Engineer: The target is the RNA-binding protein KhpA: MTQRKVVRSDTLFCIRTMEAELAIQEFLGYVVVQLIKHPEEASVVHEKDGERHLYKIRLHPDDAGRVIGRNGKTIGAIRSLAIASAQRHGIRIDVEIEDAED

The starting minibinder is: SLSTEEIKAINKEKVLALFREKAIEFAEEVKKFDKVAKDSPEDDKRLQEIIDRLAKKYDEKAEEIIDEFERILNQ

Predicted starting complex, target first:
Amino acid sequence: MTQRKVVRSDTLFCIRTMEAELAIQEFLGYVVVQLIKHPEEASVVHEKDGERHLYKIRLHPDDAGRVIGRNGKTIGAIRSLAIASAQRHGIRIDVEIEDAED
Amino acid sequence: SLSTEEIKAINKEKVLALFREKAIEFAEEVKKFDKVAKDSPEDDKRLQEIIDRLAKKYDEKAEEIIDEFERILNQ
Repeated sequence: MTQRKVVRSDTLFCIRTMEAELAIQEFLGYVVVQLIKHPEEASVVHEKDGERHLYKIRLHPDDAGRVIGRNGKTIGAIRSLAIASAQRHGIRIDVEIEDAED
Repeated sequence: SLSTEEIKAINKEKVLALFREKAIEFAEEVKKFDKVAKDSPEDDKRLQEIIDRLAKKYDEKAEEIIDEFERILNQ
């Protein structure tokens, strides 16, 4: 297997996919930790089902309101900005706040 | 000298750092917006303007990083 051809194709794919899949996960994590009081209880979990990407934001119960915001406007804005990045790279995403109260 | 793998790692880190900057700037704008917003249609438009401005700004910066990387690989 020639490393030269794999490296060039992988490089272009890596740049584009980092802006989409990995970058969205990093973006969500960094936004969330700026808004909450319990960052050690927070995580972003990425699940891929075919062409759909689901990002689940897990939070301490006291922090959900800070991420949701009044009338859901904060989570709506977070979702809109993440979707703009996803659309640029042709992937479909959803963003949810997961209730992890078990 | 720098190998192809080292150049790839540098560009990956630049892209990730860019998204970290986007996230920090967005959170700062949303916090300021939330302190003064009154749930009016004007405030909804203002929030959308913040979203659009940040998306454009950081899309342009990402394109610069990708273009420079492609230029280096094609020398």

Analyst: Every structure and change in binding discussed here is predicted, not measured.

Engineer: What does A23M+D34T do to the binder?

Analyst: Predicted binding is far weaker. Binder Ala23, in helix 1, sits against target Phe27, Tyr30 and Val31, while binder Asp34 only grazes target Thr74. The variant has no reliable placement. Methionine may crowd that hydrophobic patch, though neither mutation is tested alone.

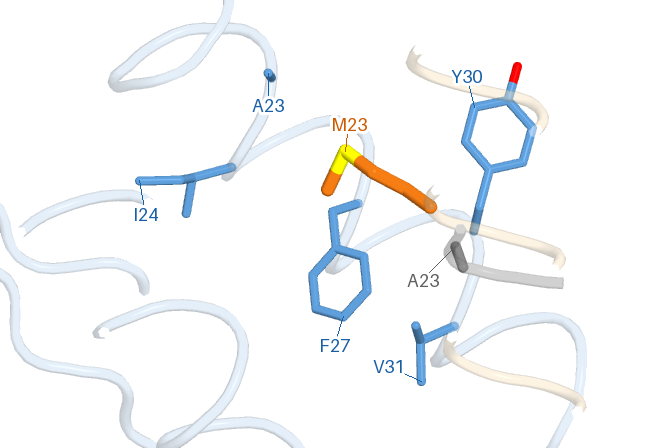
A23M overlaid on the earlier pose, with the old side chain gray, the new one orange, and target residues including Phe27, Tyr30 and Val31 blue. Only one of the repeated predictions is pictured each time, with dashes for its possible hydrogen bonds; the text counts only contacts that most of the models share.

Engineer: What about F19I+E63F?

Analyst: It scores level with the start, so neither is kept. Isoleucine retains Phe19's packing on target Ala23 and Phe27, trading Ser85 for Glu26. In helix 2, replacing Glu63 removes a salt bridge to target Arg88, and binder Lys22 also loses its hydrogen bond to target Ser85. Those links appear dispensable here.

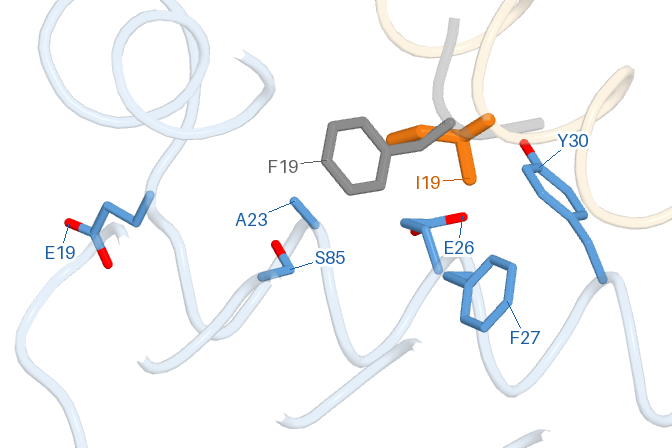
F19I beside target Ala23, Glu26, Phe27 and Ser85.

Engineer: And F26W+E70W?

Analyst: That pair is computed to be highly unfavorable. Binder Phe26 nestles among target Val31, Ala77, Ile78 and Leu81, and binder Glu70 rests on target Leu12. With both tryptophans, no dependable complex emerges. The hydrophobic pocket around position 26 may lack room for a double ring.

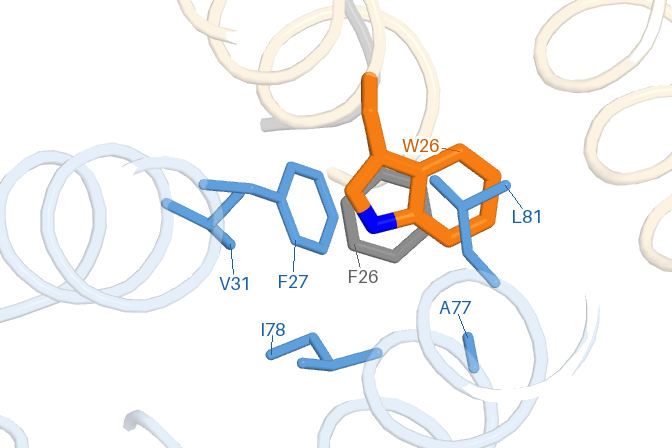
F26W among target Phe27, Val31, Ala77, Ile78 and Leu81.

Engineer: How does V30Q+F69V fare?

Analyst: It scores far below the start, with an uncertain pose. Binder Val30 only brushes target Thr74, and binder Phe69 has no consistent target contact, so the contacts don't explain it. Both mutations remove hydrophobic surface that might support the binder's own fold.

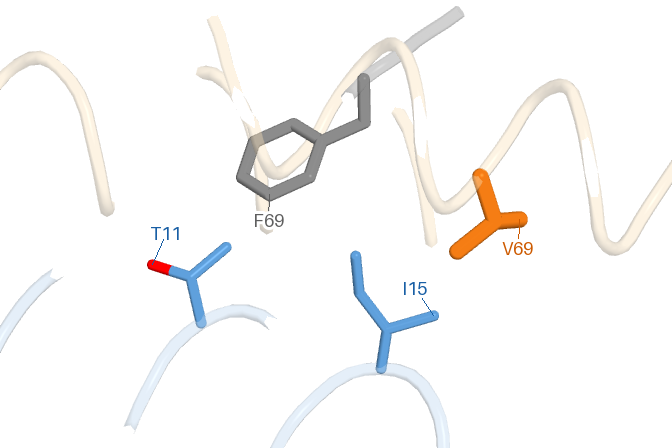
F69V overlaid on the earlier pose, near target Thr11 and Ile15.

Engineer: What happens with A23I+V30H?

Analyst: Predicted binding is much weaker, and the docking is unresolved. Isoleucine adds branched bulk where binder Ala23 meets target Phe27, Tyr30 and Val31, while histidine puts a polar ring near target Thr74. Crowding at position 23 would fit the methionine result, but either mutation could be responsible.

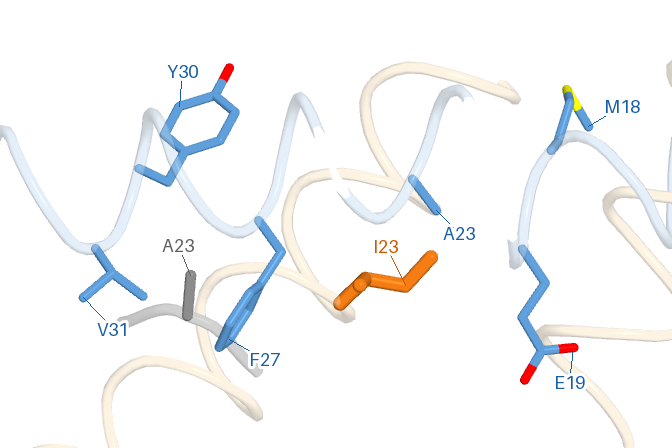
A23I overlaid on the earlier pose, facing target Phe27, Tyr30 and Val31.

Engineer: And P41E+D59G?

Analyst: This design scores far below the start and has no settled pose. Binder Pro41, in the loop, makes no lasting target contact, whereas binder Asp59 forms a salt bridge with target Arg88. Glycine removes that charge and may loosen helix 2, and losing proline may slacken the loop.

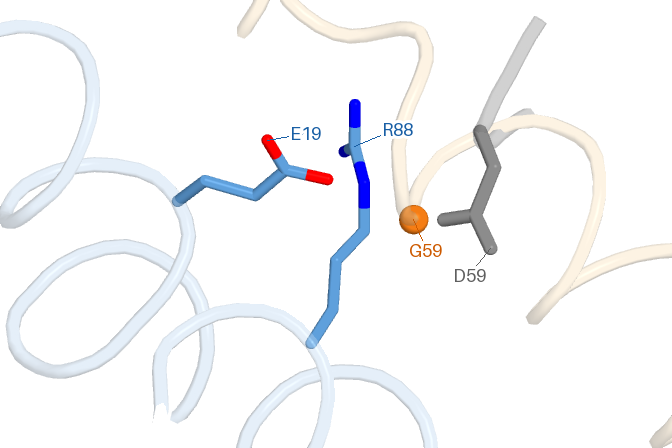
D59G overlaid on the earlier pose, with target Glu19 and Arg88.

Engineer: What does A27R+D39P give?

Analyst: Far weaker predicted binding. Binder Ala27 lies against target Gln34, and Asp39 in the binder's loop makes a salt bridge to target Arg70 and a hydrogen bond to Asn71. Proline's side chain can make neither, and arginine may be too long at 27, but there is no trustworthy pose to check.

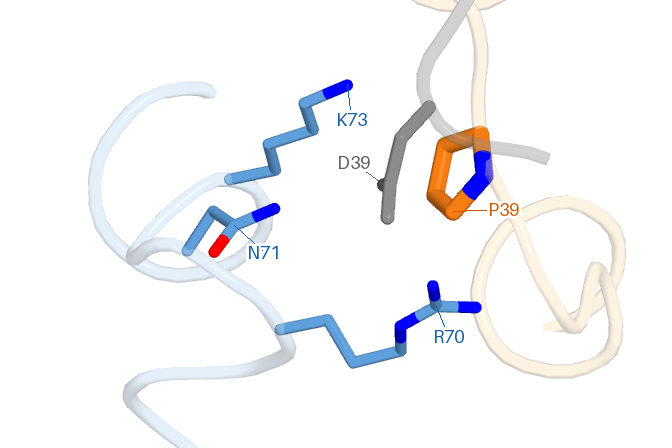
D39P overlaid on the earlier pose, near target Arg70, Asn71 and Lys73.

Engineer: What about F26W alone?

Analyst: It is computed to be highly unfavorable, again without a reliable complex. Tryptophan at 26 is therefore damaging without E70W, probably because it overfills the space between target Val31, Ala77, Ile78 and Leu81. The start remains the working design.

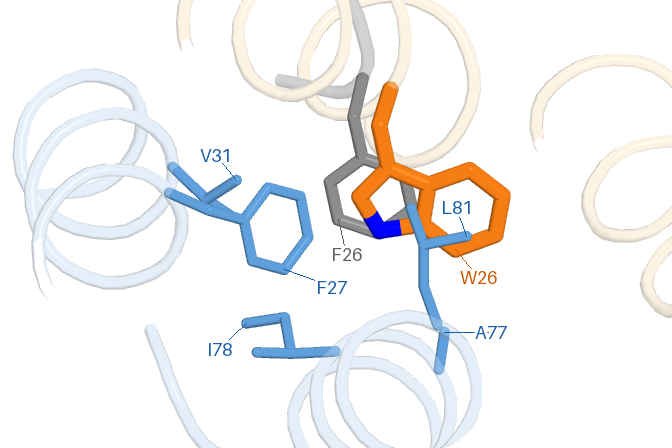
F26W with target Phe27, Val31, Ala77, Ile78 and Leu81.

Engineer: And A37D+E70F?

Analyst: Predicted binding is stronger, and this becomes the working design. Binder position 37 still only skims target Arg70, though aspartate complements its charge. Phe70 offers target Leu12 a more hydrophobic partner than glutamate did. Elsewhere, binder Lys22 and Leu54 gain packing on target Leu81, and binder Asp59 gains a hydrogen bond to target Ser85, while the salt bridges from binder Asp39 and Asp59 disappear. Neither mutation can take sole credit.

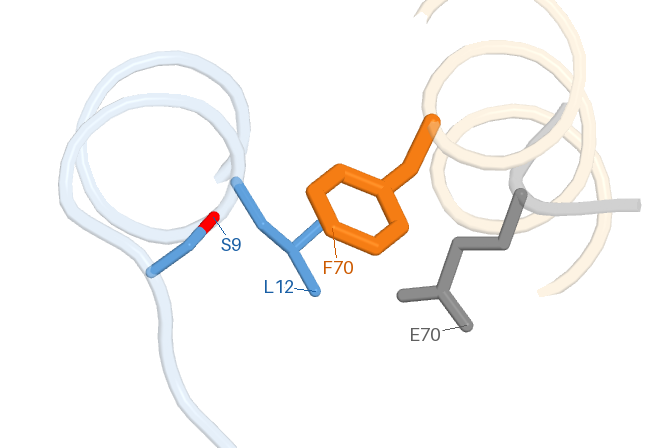
E70F beside target Ser9 and Leu12.

Engineer: How does I66Y+F70E compare with that?

Analyst: It scores far above it and is carried forward. Binder Tyr66 keeps isoleucine's packing on target Arg16 and adds a hydrogen bond to target Glu19, which binder Lys12 now also touches. The restored Glu70 still meets target Leu12. Binder Glu60 and Asp67 lose salt bridges to target Arg88 and Arg16, respectively. Tyrosine's combination of ring and hydroxyl plausibly drives the gain, although it isn't isolated.

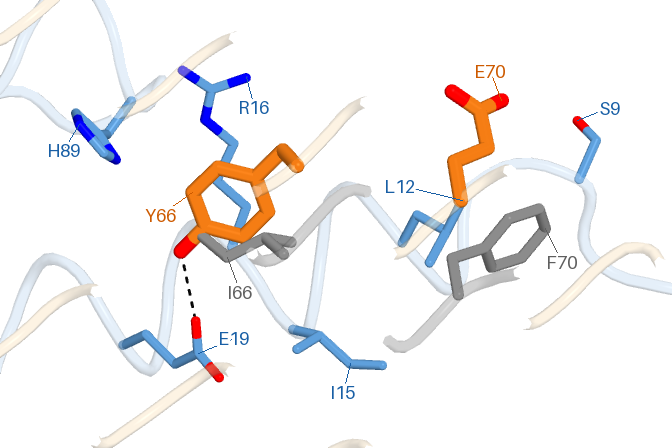
I66Y+F70E with target Leu12, Ile15, Arg16 and Glu19.

Engineer: What does F19Y do?

Analyst: It is computed to be favorable and joins the working design. The ring stays on target Ala23, Ile24, Phe27 and Ser85 but leaves His89. Binder Arg20 gains packing on target Glu26, while binder Asp37 loses a salt bridge to target Arg70. The hydroxyl shows no hydrogen bond to the target, so the cause is unclear.

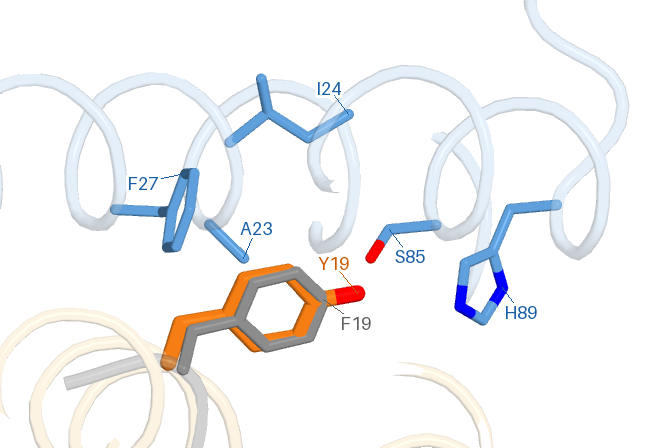
F19Y against target Ala23, Ile24, Phe27, Ser85 and His89.

Engineer: And Y19F+F26L?

Analyst: Predicted binding is stronger again, making this the working design. Binder Phe19 regains target His89 and lets go of Ile24. Binder Leu26 keeps target Val31, Ile78 and Leu81, exchanging Ala77 for Phe27. Because position 19 simply reverts, F26L alone separates this from the lower-ranked design before F19Y. The smaller, flexible leucine seems to fit the pocket better.

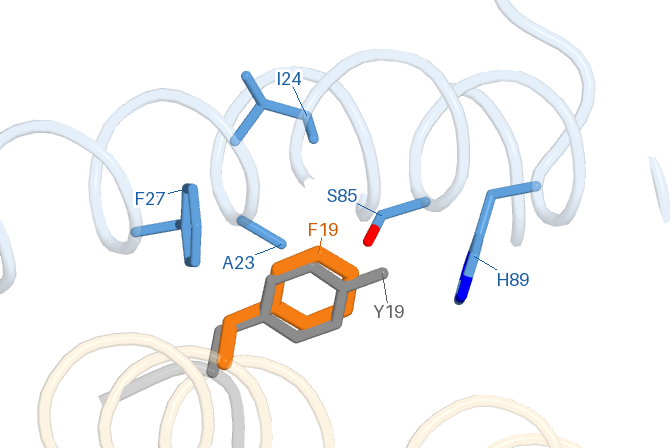
Y19F against target Ala23, Ile24, Phe27, Ser85 and His89.

Engineer: What comes of A23G+V30L?

Analyst: Predicted binding is about unchanged, so the working design stays. Glycine has only faint contact with target Phe27, Tyr30 and Val31. Leucine brushes target Thr74, Ala77 and Ile78, where valine had come to rest on Thr74. Binder Phe19, Ile24 and Ala27 gain packing on target Ile24, Tyr30 and Val31, respectively, which may compensate.

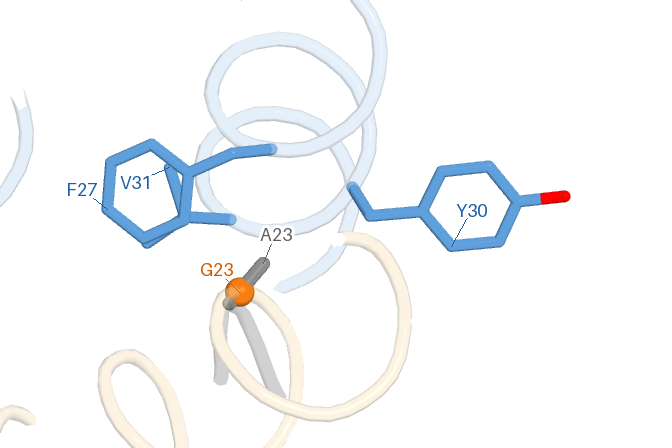
A23G facing target Phe27, Tyr30 and Val31.

Engineer: And K12R+E70R?

Analyst: It scores about even and isn't kept. Binder Arg12 preserves lysine's packing and backbone hydrogen bond with target Glu19, and binder Arg70 still leans on target Leu12. Binder Asn74 loses its packing on target Val7. The Leu12 contact appears to accept either charge.

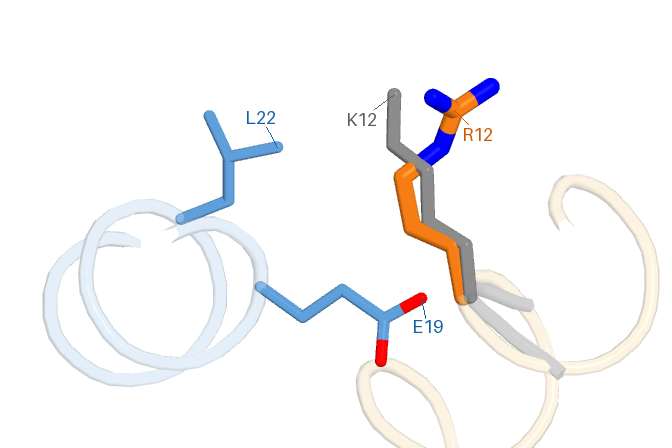
K12R near target Glu19 and Leu22.

Engineer: How about F33W+D59Q?

Analyst: Predicted binding is far weaker, with no convincing placement. Binder Phe33 hardly reaches target Arg70, while binder Asp59 pairs with target Arg88 in the working design. Neutral glutamine cannot keep that salt bridge. This echoes the D59G design, but both include another mutation.

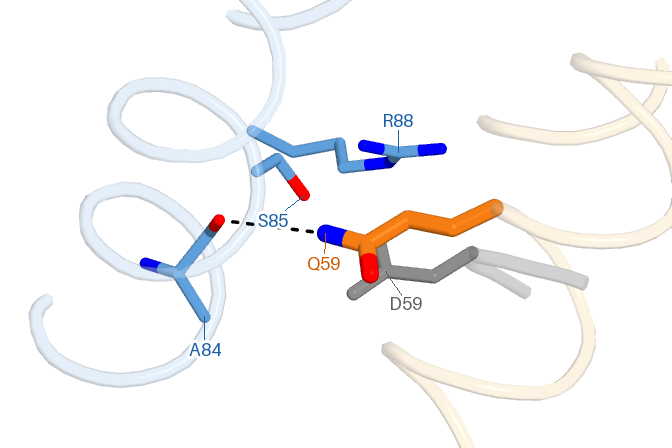
D59Q beside target Ala84, Ser85 and Arg88.

Engineer: What does V15R+K38Q do?

Analyst: It scores far below the working design. Binder Val15 lightly touches target Glu19 and Ala23, and arginine there forms a salt bridge with Glu19. However, binder Asn11 loses its hydrogen bond to that glutamate, and binder Leu16 and Arg20 lose packing on target Leu22 and Glu26. Gln38 gives up lysine's glancing contact with target Arg70. The new bridge may come at its neighbors' expense.

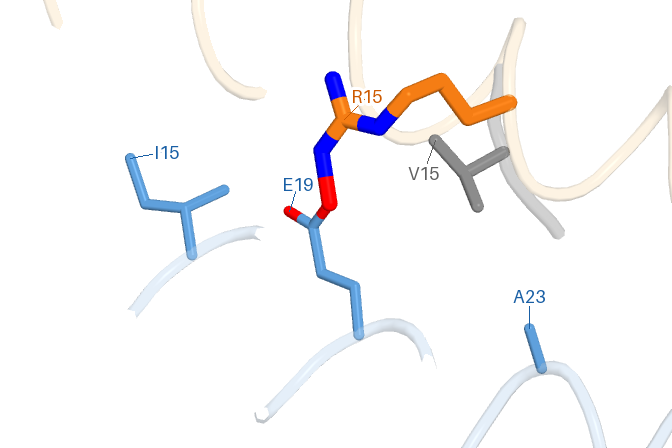
V15R with target Ile15, Glu19 and Ala23.

Engineer: And A23L+L26K?

Analyst: The pair is computed to be strongly unfavorable, and the pose is undetermined. Both binder positions normally press on target Phe27 and Val31. Leucine probably crowds the alanine's site, while lysine would bury a charge beside target Ile78 and Leu81.

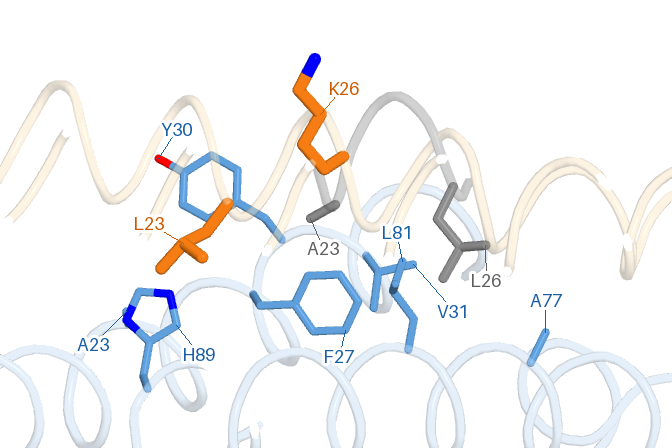
A23L+L26K overlaid on the earlier pose, with target Phe27, Tyr30, Val31 and Leu81.

Engineer: What about K31F+A62N?

Analyst: Predicted binding is much weaker, so the working design stands. Binder Lys31 hydrogen-bonds to the backbone of target Gln34 and lies along Gln34 and Leu35. Phenylalanine's side chain cannot donate that bond. Binder Ala62 just reaches target Arg16 and His89, where asparagine might fit poorly. Without a credible pose, either explanation is tentative.

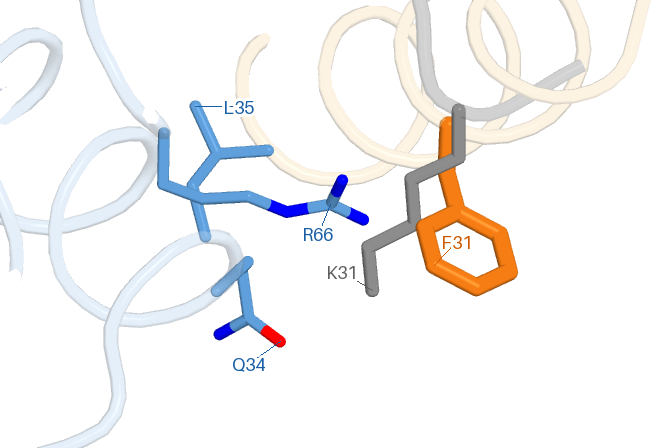
K31F near target Gln34, Leu35 and Arg66.

Engineer: Which design is best overall?

Analyst: The one carrying F26L+A37D+I66Y, which scores far above the start: SLSTEEIKAINKEKVLALFREKAIELAEEVKKFDKVDKDSPEDDKRLQEIIDRLAKKYDEKAEEIYDEFERILNQ

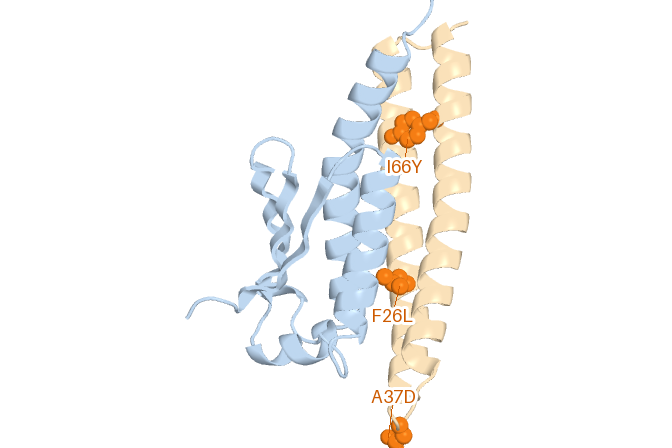
The final complex, with the target pale blue, the binder pale orange, and side chains that differ from the start as orange spheres.

Engineer: What does this target want from a binder?

Analyst: The predictions favor a hydrophobic face on helix 1, fitted around target Phe27, Val31 and Leu81. On the binder, that means an aromatic ring at 19, a small residue at 23, and leucine over phenylalanine at 26. Around this core, they favor binder Tyr66 reaching target Arg16 and Glu19, and keeping binder Lys31 by target Gln34 and binder Asp59 by target Arg88, although those positions only changed in paired mutations. Binder position 70 appears tolerant.

They argue against tryptophan at 26 and, less directly, against charge at 26, bulk at 23, polar residues at 30 and arginine at 15. Overall, predicted binding seems to follow side-chain fit more closely than salt bridges gained or lost.